Researcher: How does a nanobody grip a surface where leucines and aromatic rings lie among charged side chains and loop backbone? The target is peptide methionine sulfoxide reductase from Alphaproteobacteria.

Target sequence: MQAFLDRFLALPAGYSEGQYGGRRYGVSVSSSADGRRRKLYAEELGGKDHVSLNLYFLASGKPLLKPCETPQARVIDFVMGFKPAP

Starting nanobody: EVQLVESGGGLVQPGGSLTLSCAASGFTISTYIMAWYRQAPGKKRELVAGVFFDGDTVYMDSVKGRFTISRDNAKNSVYLQMNSLRAEDTAVYYCAAEDFSDSGYVKEYWGQGTLVTVSS

Backbone model:
């Protein structure tokens, strides 16, 4: 979980493009004003794949990862393997 | 006035069961993540269980398989069924509601807590 959090929080805010598994993705990262809700939506460019998740920081500071349609393991793999383009 | 009112705490022997209830008033829980937290003396408050607005649940490892959180949006209430209780479960249990639907700031509400004591 900590490695995932470090990687996710280092992603560029807003829209960016990059690669995962040799395929191109467009990725949007947004945050609430207080930073307690983060959202990622990624879509394969020229393909059918997509990845979506929410991250909630509860009052204790505990992060809760809530995938939307994508299973948790695949969401984690995507974030750990996504390489943003310069 | 916004309130969360917990009930169902008490003294129970190891291996016993309790059901905690949390009734919300002054707001509708449907868009909130509802959670139970606990705090034992001298320890930090920790998340015990949470239930998302779509019914998905999360549990701390030490209670998984023993505790069940549920929500009833029609009754504006959240429950924690606690089975196979252990001495380490002794704590004040707090109901909390956190609304992440706004892009601004999380709204959060807390109950005053209900004491659960597990002792032989």
């Amino acid at each position: 979980m900590q490695a995932f959090l470090d990687r996710f929080l280092a992603l560029p805010a807003g829209y960016s493009e990059g690669q995962y598994g040799g395929r191109r993705y467009g990725v949007s990262v947004s945050s609430s004003a207080d930073g307690r809700r983060r959202k990622l939506y990624a879509e394969e460019l020229g393909g059918k794949d997509h990845v979506s998740l929410n991250l909630y920081f509860l009052a204790s500071g505990k992060p809760l990862l809530k995938p939307c349609e994508t299973p948790q393991a695949r969401v984690i793999d995507f974030v750990m393997g996504f390489k943003p383009a310069p | 006035e916004v309130q969360l009112v917990e009930s169902g705490g008490g003294l129970v022997q190891p291996g016993g069961s309790l059901t905690l209830s949390c009734a919300a008033s002054g707001f509708t829980i449907s868009t909130y993540i509802m959670a139970w937290y606990r705090q034992a003396p001298g320890k930090k408050r920790e998340l015990v269980a949470g239930v998302f607005f779509d019914g998905d649940t999360v549990y701390m490892d030490s209670v998984k398989g023993r505790f069940t959180i549920s929500r009833d949006n029609a009754k504006n209430s959240v429950y924690l069924q606690m089975n196979s209780l252990r001495a380490e479960d002794t704590a004040v249990y707090y109901c909390a509601a956190e609304d992440f639907s706004d892009s601004g700031y999380v709204k959060e509400y807390w109950g005053q807590g209900t004491l659960v004591t597990v002792s032989s």

Modeller: It has to cover the nonpolar groups while giving the polar ones partners. Every structure and binding outcome here is computed, and none is measured. Numbering runs sequentially along each chain, without an antibody scheme.

At the start, CDR2 meets target strand residues Y56, L64 and K66, while CDR3 reaches from target loop residues A33, D34 and R36 across to Y56, F57 and L58. Each variant is compared with the baseline, the best design so far.

Researcher: What happens with V to F at position 58, G to D at 104 and V to A at 106?

Modeller: Predicted binding is stronger, and this becomes the baseline. In CDR2, binder F58 keeps valine's contact with target L64 and also reaches L58, plausibly covering more nonpolar surface. In CDR3, D104 retains the backbone hydrogen bonds to target A33 and D34 and adds packing against A33. Binder A106 preserves the contacts with target D34 and R36. No single change can take the credit.

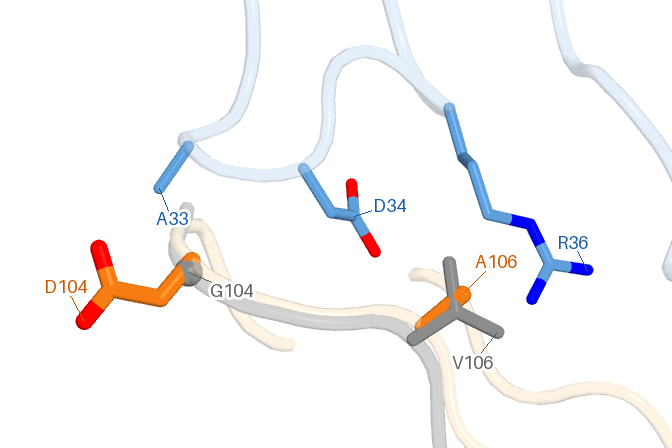
G to D at 104 and V to A at 106, with old side chains gray, new ones orange, and target A33, D34 and R36 blue. Here and below, any dashes link polar atoms that lie close in one sampled model; the discussion ignores those that don't recur across predictions.

Researcher: And F to D at position 52, F to W at 53, S to P at 103 and E to D at 108?

Modeller: The calculation favors the set, and all four carry forward. Binder position 52 trades packing against target Y56, L64 and K66 for a salt bridge to K66. W53 rests against target Y56, which phenylalanine only grazed, so it may replace some lost packing. P103 gives up a backbone hydrogen bond to target A33, and D108 keeps the salt bridge to target R36 but leaves A59.

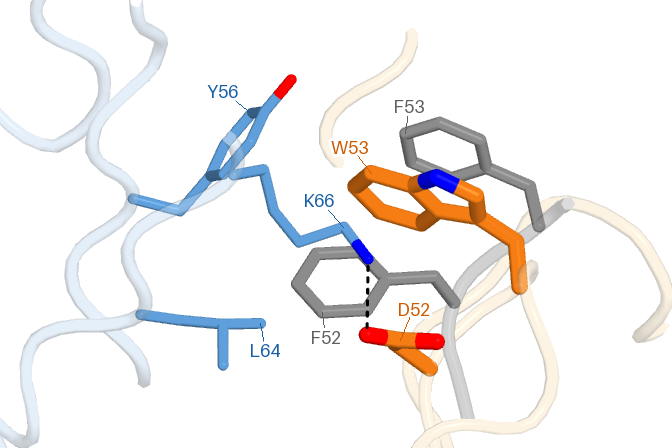
F to D at 52 and F to W at 53, beside target Y56, L64 and K66.

Researcher: What about F to Y at position 100, D to A at 104 and A to R at 106?

Modeller: Predicted binding is much weaker. In the baseline, binder F100 lies against target R36, Y56, F57 and L58. The variant cannot be placed reliably, so repulsion between its new arginine and target R36 is only a possibility.

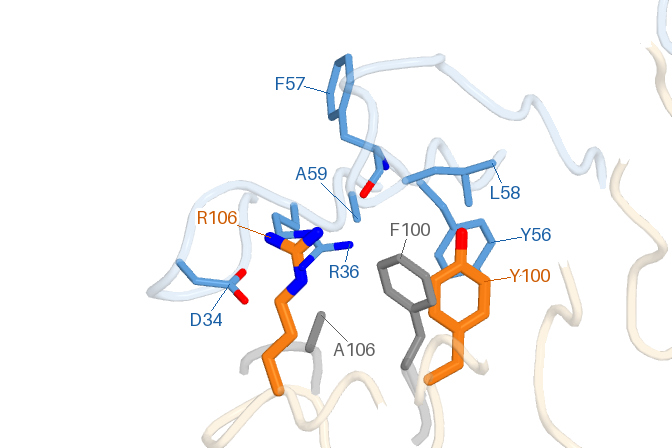
F to Y at 100 and A to R at 106, laid onto the baseline pose near target D34, R36 and Y56 to A59.

Researcher: And F to I at position 100 alone?

Modeller: It is strongly disfavored by the calculation. Isoleucine still meets target R36, Y56 and L58 and adds R37, but loses F57. Binder D104 also loses some contact with target A33. I infer that hydrophobicity is not enough here, and that a flat phenyl ring fits better than a branched chain.

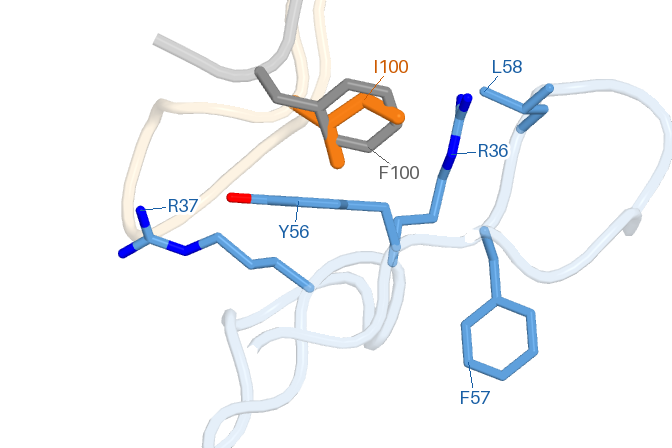
F to I at 100, among target R36, R37, Y56, F57 and L58.

Researcher: How about E to W at position 98 with F to E at 100?

Modeller: The pair is predicted to be highly deleterious, with no dependable pose. Baseline E98 forms a salt bridge with target R36 and a hydrogen bond to the backbone of A59. Tryptophan removes that charge, while glutamate at 100 would bring one to a largely nonpolar patch. Either could be costly.

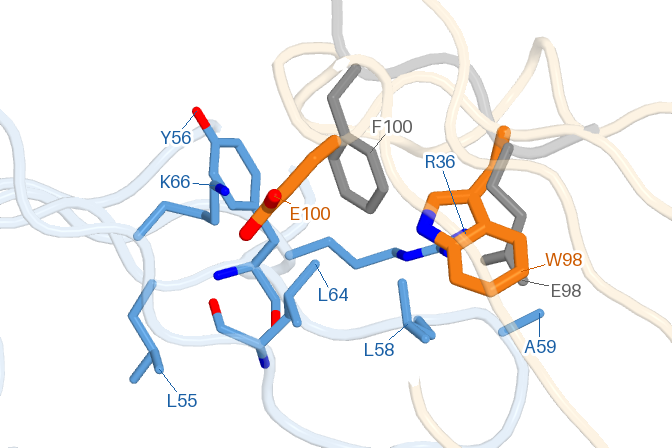
E to W at 98 and F to E at 100, laid onto the baseline pose near target R36, Y56, L58 and A59.

Researcher: What of D to Y at position 56, D to F at 104 and A to Q at 106?

Modeller: Predicted binding is far weaker. Tyrosine cannot supply binder D56's salt bridge to target K66, and the other changes add bulk beside the target loop at A33 and D34. The pose is too uncertain to show which matters.

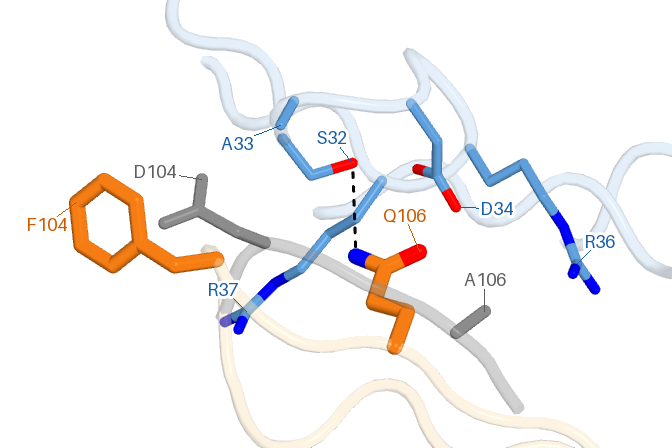
D to F at 104 and A to Q at 106, near target A33, D34 and R36.

Researcher: And D to N at position 52, F to W at 100 and D to L at 104?

Modeller: The calculation strongly disfavors them and settles on no trustworthy pose. The changes neutralize a partner of target K66, enlarge the ring facing Y56 and L58, and remove a polar side chain beside A33. Their effects cannot be separated.

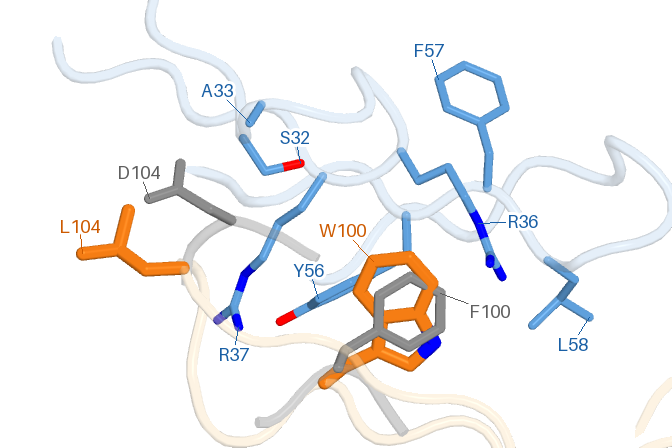
F to W at 100 and D to L at 104, near target A33, R36, Y56, F57 and L58.

Researcher: In CDR1, what about I to V at both positions 29 and 33?

Modeller: That is predicted to be beneficial, and both valines join the baseline. Binder position 29 has no lasting target contact before or after. V33 keeps target L58 but no longer reaches L64. The contacts do not explain the gain.

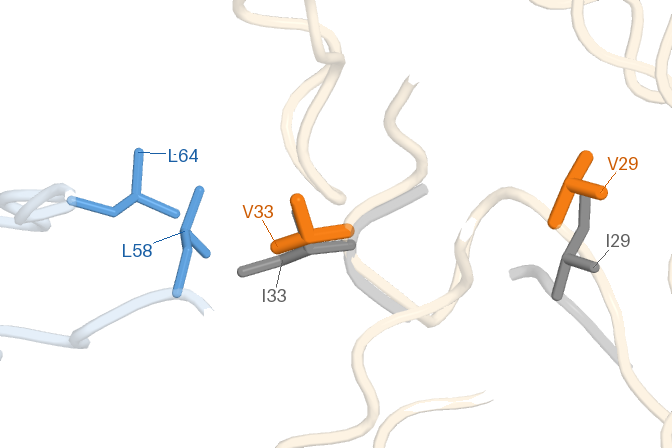
I to V at 29 and 33, with target L58 and L64.

Researcher: What follows from D to Y at position 52 and Y to I at 105?

Modeller: Much weaker predicted binding. Binder Y52 lies against target L64 and K66 but forfeits the salt bridge. I105 only brushes target A33 and D34, where tyrosine packed, and binder V33 loses target L58. The new packing apparently fails to offset these losses.

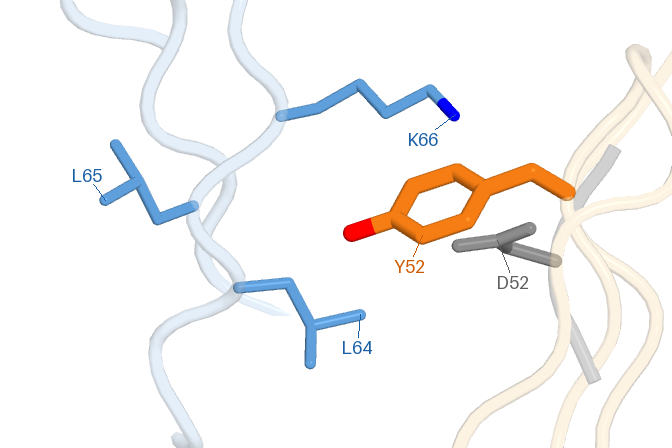
D to Y at 52, beside target L64, L65 and K66.

Researcher: Suppose D to Y at position 52 comes with D to Q at 54 and A to Y at 106?

Modeller: This is predicted to be very deleterious. Two of the binder aspartates pairing with target K66 disappear, and a large ring replaces the methyl beside target R36. Lost charge pairing is a plausible cause, though the variant's placement is unresolved.

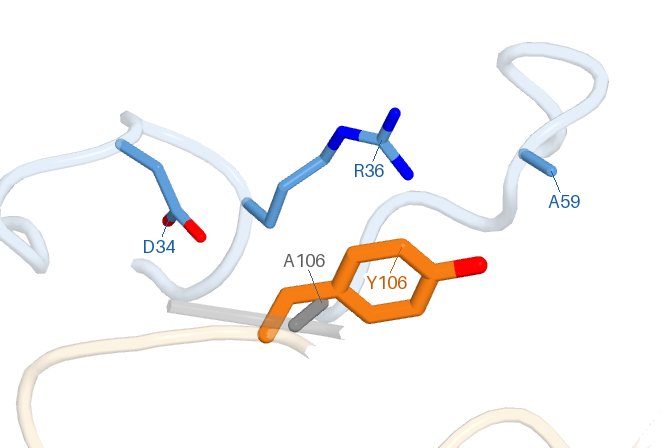
A to Y at 106, near target D34, R36 and A59.

Researcher: And D to W at position 54, F to W at both 58 and 100, and A to Y at 106?

Modeller: They are heavily disfavored by the calculation. Binder position 54 loses the charge that pairs with target K66, and both phenylalanines touching target L58 become larger rings. Crowding may contribute, but there is no reliable pose to confirm it.

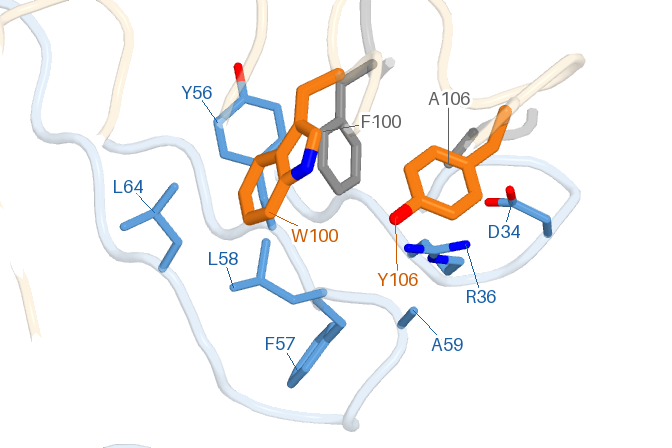
F to W at 100 and A to Y at 106, laid onto the baseline pose near target D34, R36, Y56 and L58.

Researcher: What does Y to V at position 32 do by itself?

Modeller: Predicted binding is stronger, so V32 enters the baseline. Neither residue at this CDR1 position touches the target consistently. An effect on the binder's own loop shape is conceivable, but the contacts offer no explanation.

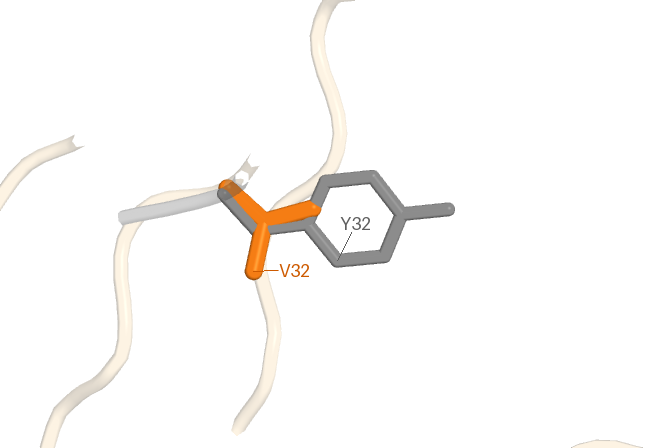
Y to V at 32, with no target residue close enough to draw.

Researcher: How about D to L at position 104 with A to Y at 106?

Modeller: The calculation strongly disfavors the pair. L104 loses the hydrogen bonds to target A33 and D34 and merely skims that loop. Y106 keeps alanine's contacts, but binder E98 loses its salt bridge to target R36. The changes seem to disturb CDR3 beyond their own positions.

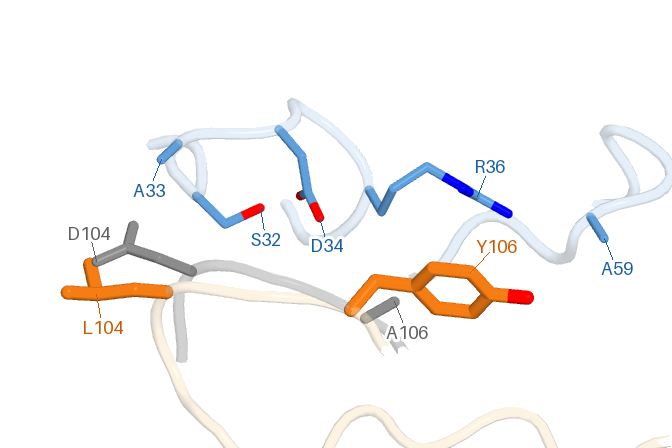
D to L at 104 and A to Y at 106, near target A33, D34, R36 and A59.

Researcher: And V to I at position 33, D to F at 52 and Y to V at 105?

Modeller: Predicted binding is weaker. Binder I33 touches target L58 as valine does. F52 regains packing on target Y56, L64 and K66 at the cost of the salt bridge, V105 hardly reaches target D34, and F100 loses target F57 and L58. Both variants that replace Y105 also replace D52, so those two effects remain entangled.

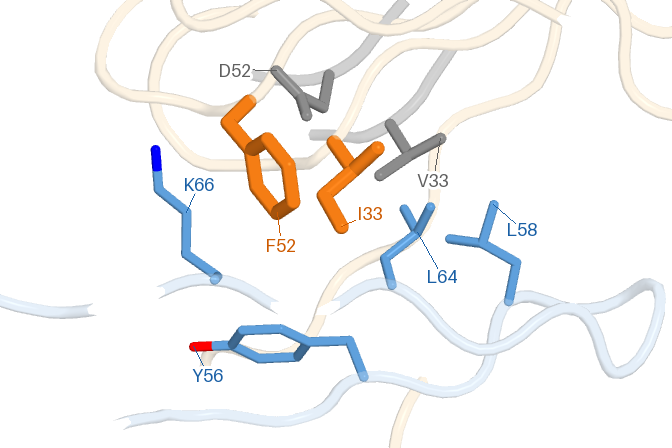
D to F at 52 and V to I at 33, with target Y56, L58, L64 and K66.

Researcher: What about W to D at position 53, E to W at 98 and F to M at 100?

Modeller: That set is predicted to be severely deleterious and yields no credible pose. It removes the binder's ring against target Y56 and K66, a salt bridge to R36, and the ring against F57 and L58. Any of these losses might matter.

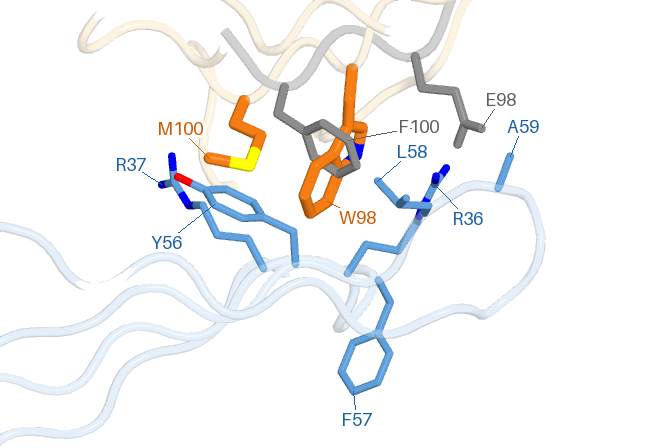
F to M at 100 and E to W at 98, near target R36, R37 and Y56 to A59.

Researcher: Suppose we take V to I at position 33, W to F at 53, F to V at 58 and D to G at 104?

Modeller: With these starting residues restored, predicted binding is far weaker. I33 keeps target L58, but F53 loses target K66, and binder V58 loses target L58 and L64. G104 bonds to the target loop through its backbone but has no side chain to set against A33. Thinner packing in several places is a reasonable reading.

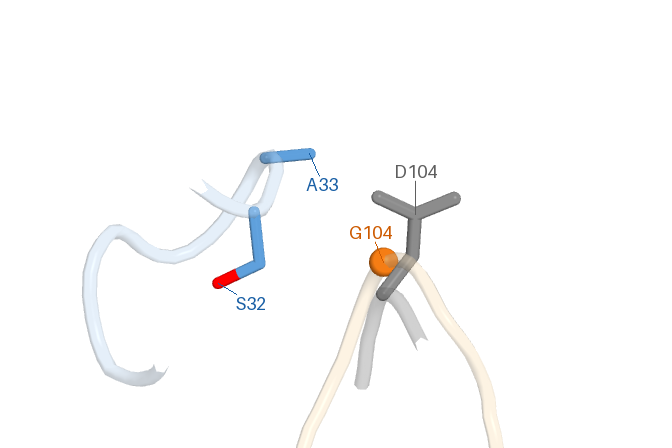
D to G at 104, beside target S32 and A33.

Researcher: And T to S at position 28, V to I at 29 and V to F at 32?

Modeller: The calculation disfavors them. None of these CDR1 residues, old or new, stays in contact with the target, so the interface gives no reason. The result fits a preference for valine over a ring at 32, without isolating it.

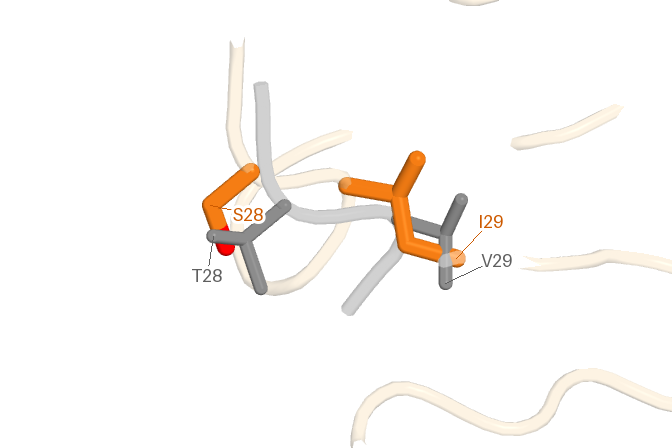
T to S at 28 and V to I at 29, with no target residue near enough to draw.

Researcher: What happens with W to D at position 53 and D to Y at 104?

Modeller: Predicted binding is much weaker. Binder D53 gains a salt bridge to target K66, but binder D56 loses its own, and the tryptophan's packing on target Y56 is gone. Another acid may simply compete for the same lysine. Y104 holds target A33 and D34 only through backbone hydrogen bonds.

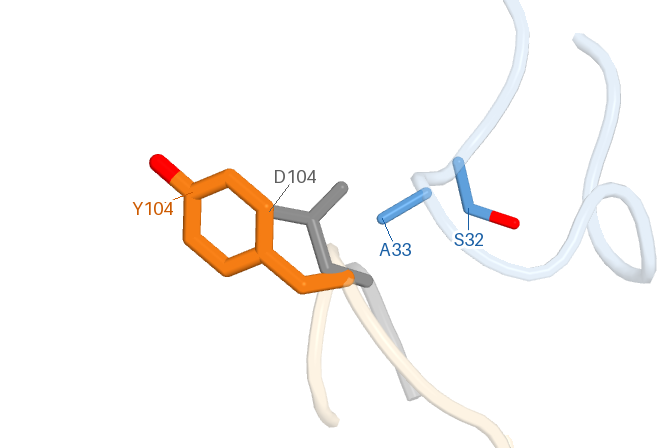
D to Y at 104, beside target S32 and A33.

Researcher: Which design comes out best overall?

Modeller: The baseline reached with Y to V at position 32. It also carries V29, V33, D52, W53, F58, P103, D104, A106 and D108. Its predicted binding is much stronger than the starting design's, and its interface is modelled with confidence.

Final sequence: EVQLVESGGGLVQPGGSLTLSCAASGFTVSTVVMAWYRQAPGKKRELVAGVDWDGDTFYMDSVKGRFTISRDNAKNSVYLQMNSLRAEDTAVYYCAAEDFSDPDYAKDYWGQGTLVTVSS

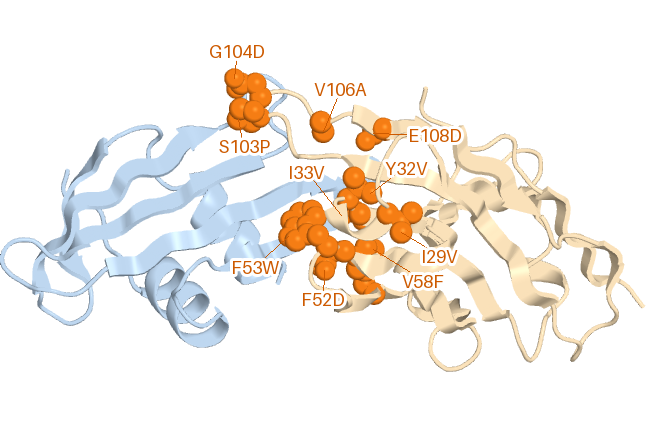
The final complex, with the target pale blue, the binder pale orange and side chains that differ from the start as orange spheres.

Researcher: So what does this target want from a binder?

Modeller: The predictions favor an aromatic center flanked by acids. Binder W53, F58 and F100 cover the target patch formed by Y56, F57, L58 and L64, with the most direct evidence for phenylalanine at 100. Binder D52, D54 and D56 pair with target K66, while E98 and D108 pair with target R36. Along the target loop at A33 and D34, the favored combination is a hydrogen-bonding aspartate at 104, tyrosine at 105 and a small alanine at 106. Valines are favored in CDR1, most clearly at 32, for reasons the contacts do not reveal.

The predictions argue against isoleucine at 100. Less certainly, because those changes come in groups, they also argue against replacing these acids with neutral residues, trading W53 for another acid, and putting bulky side chains at 104 and 106.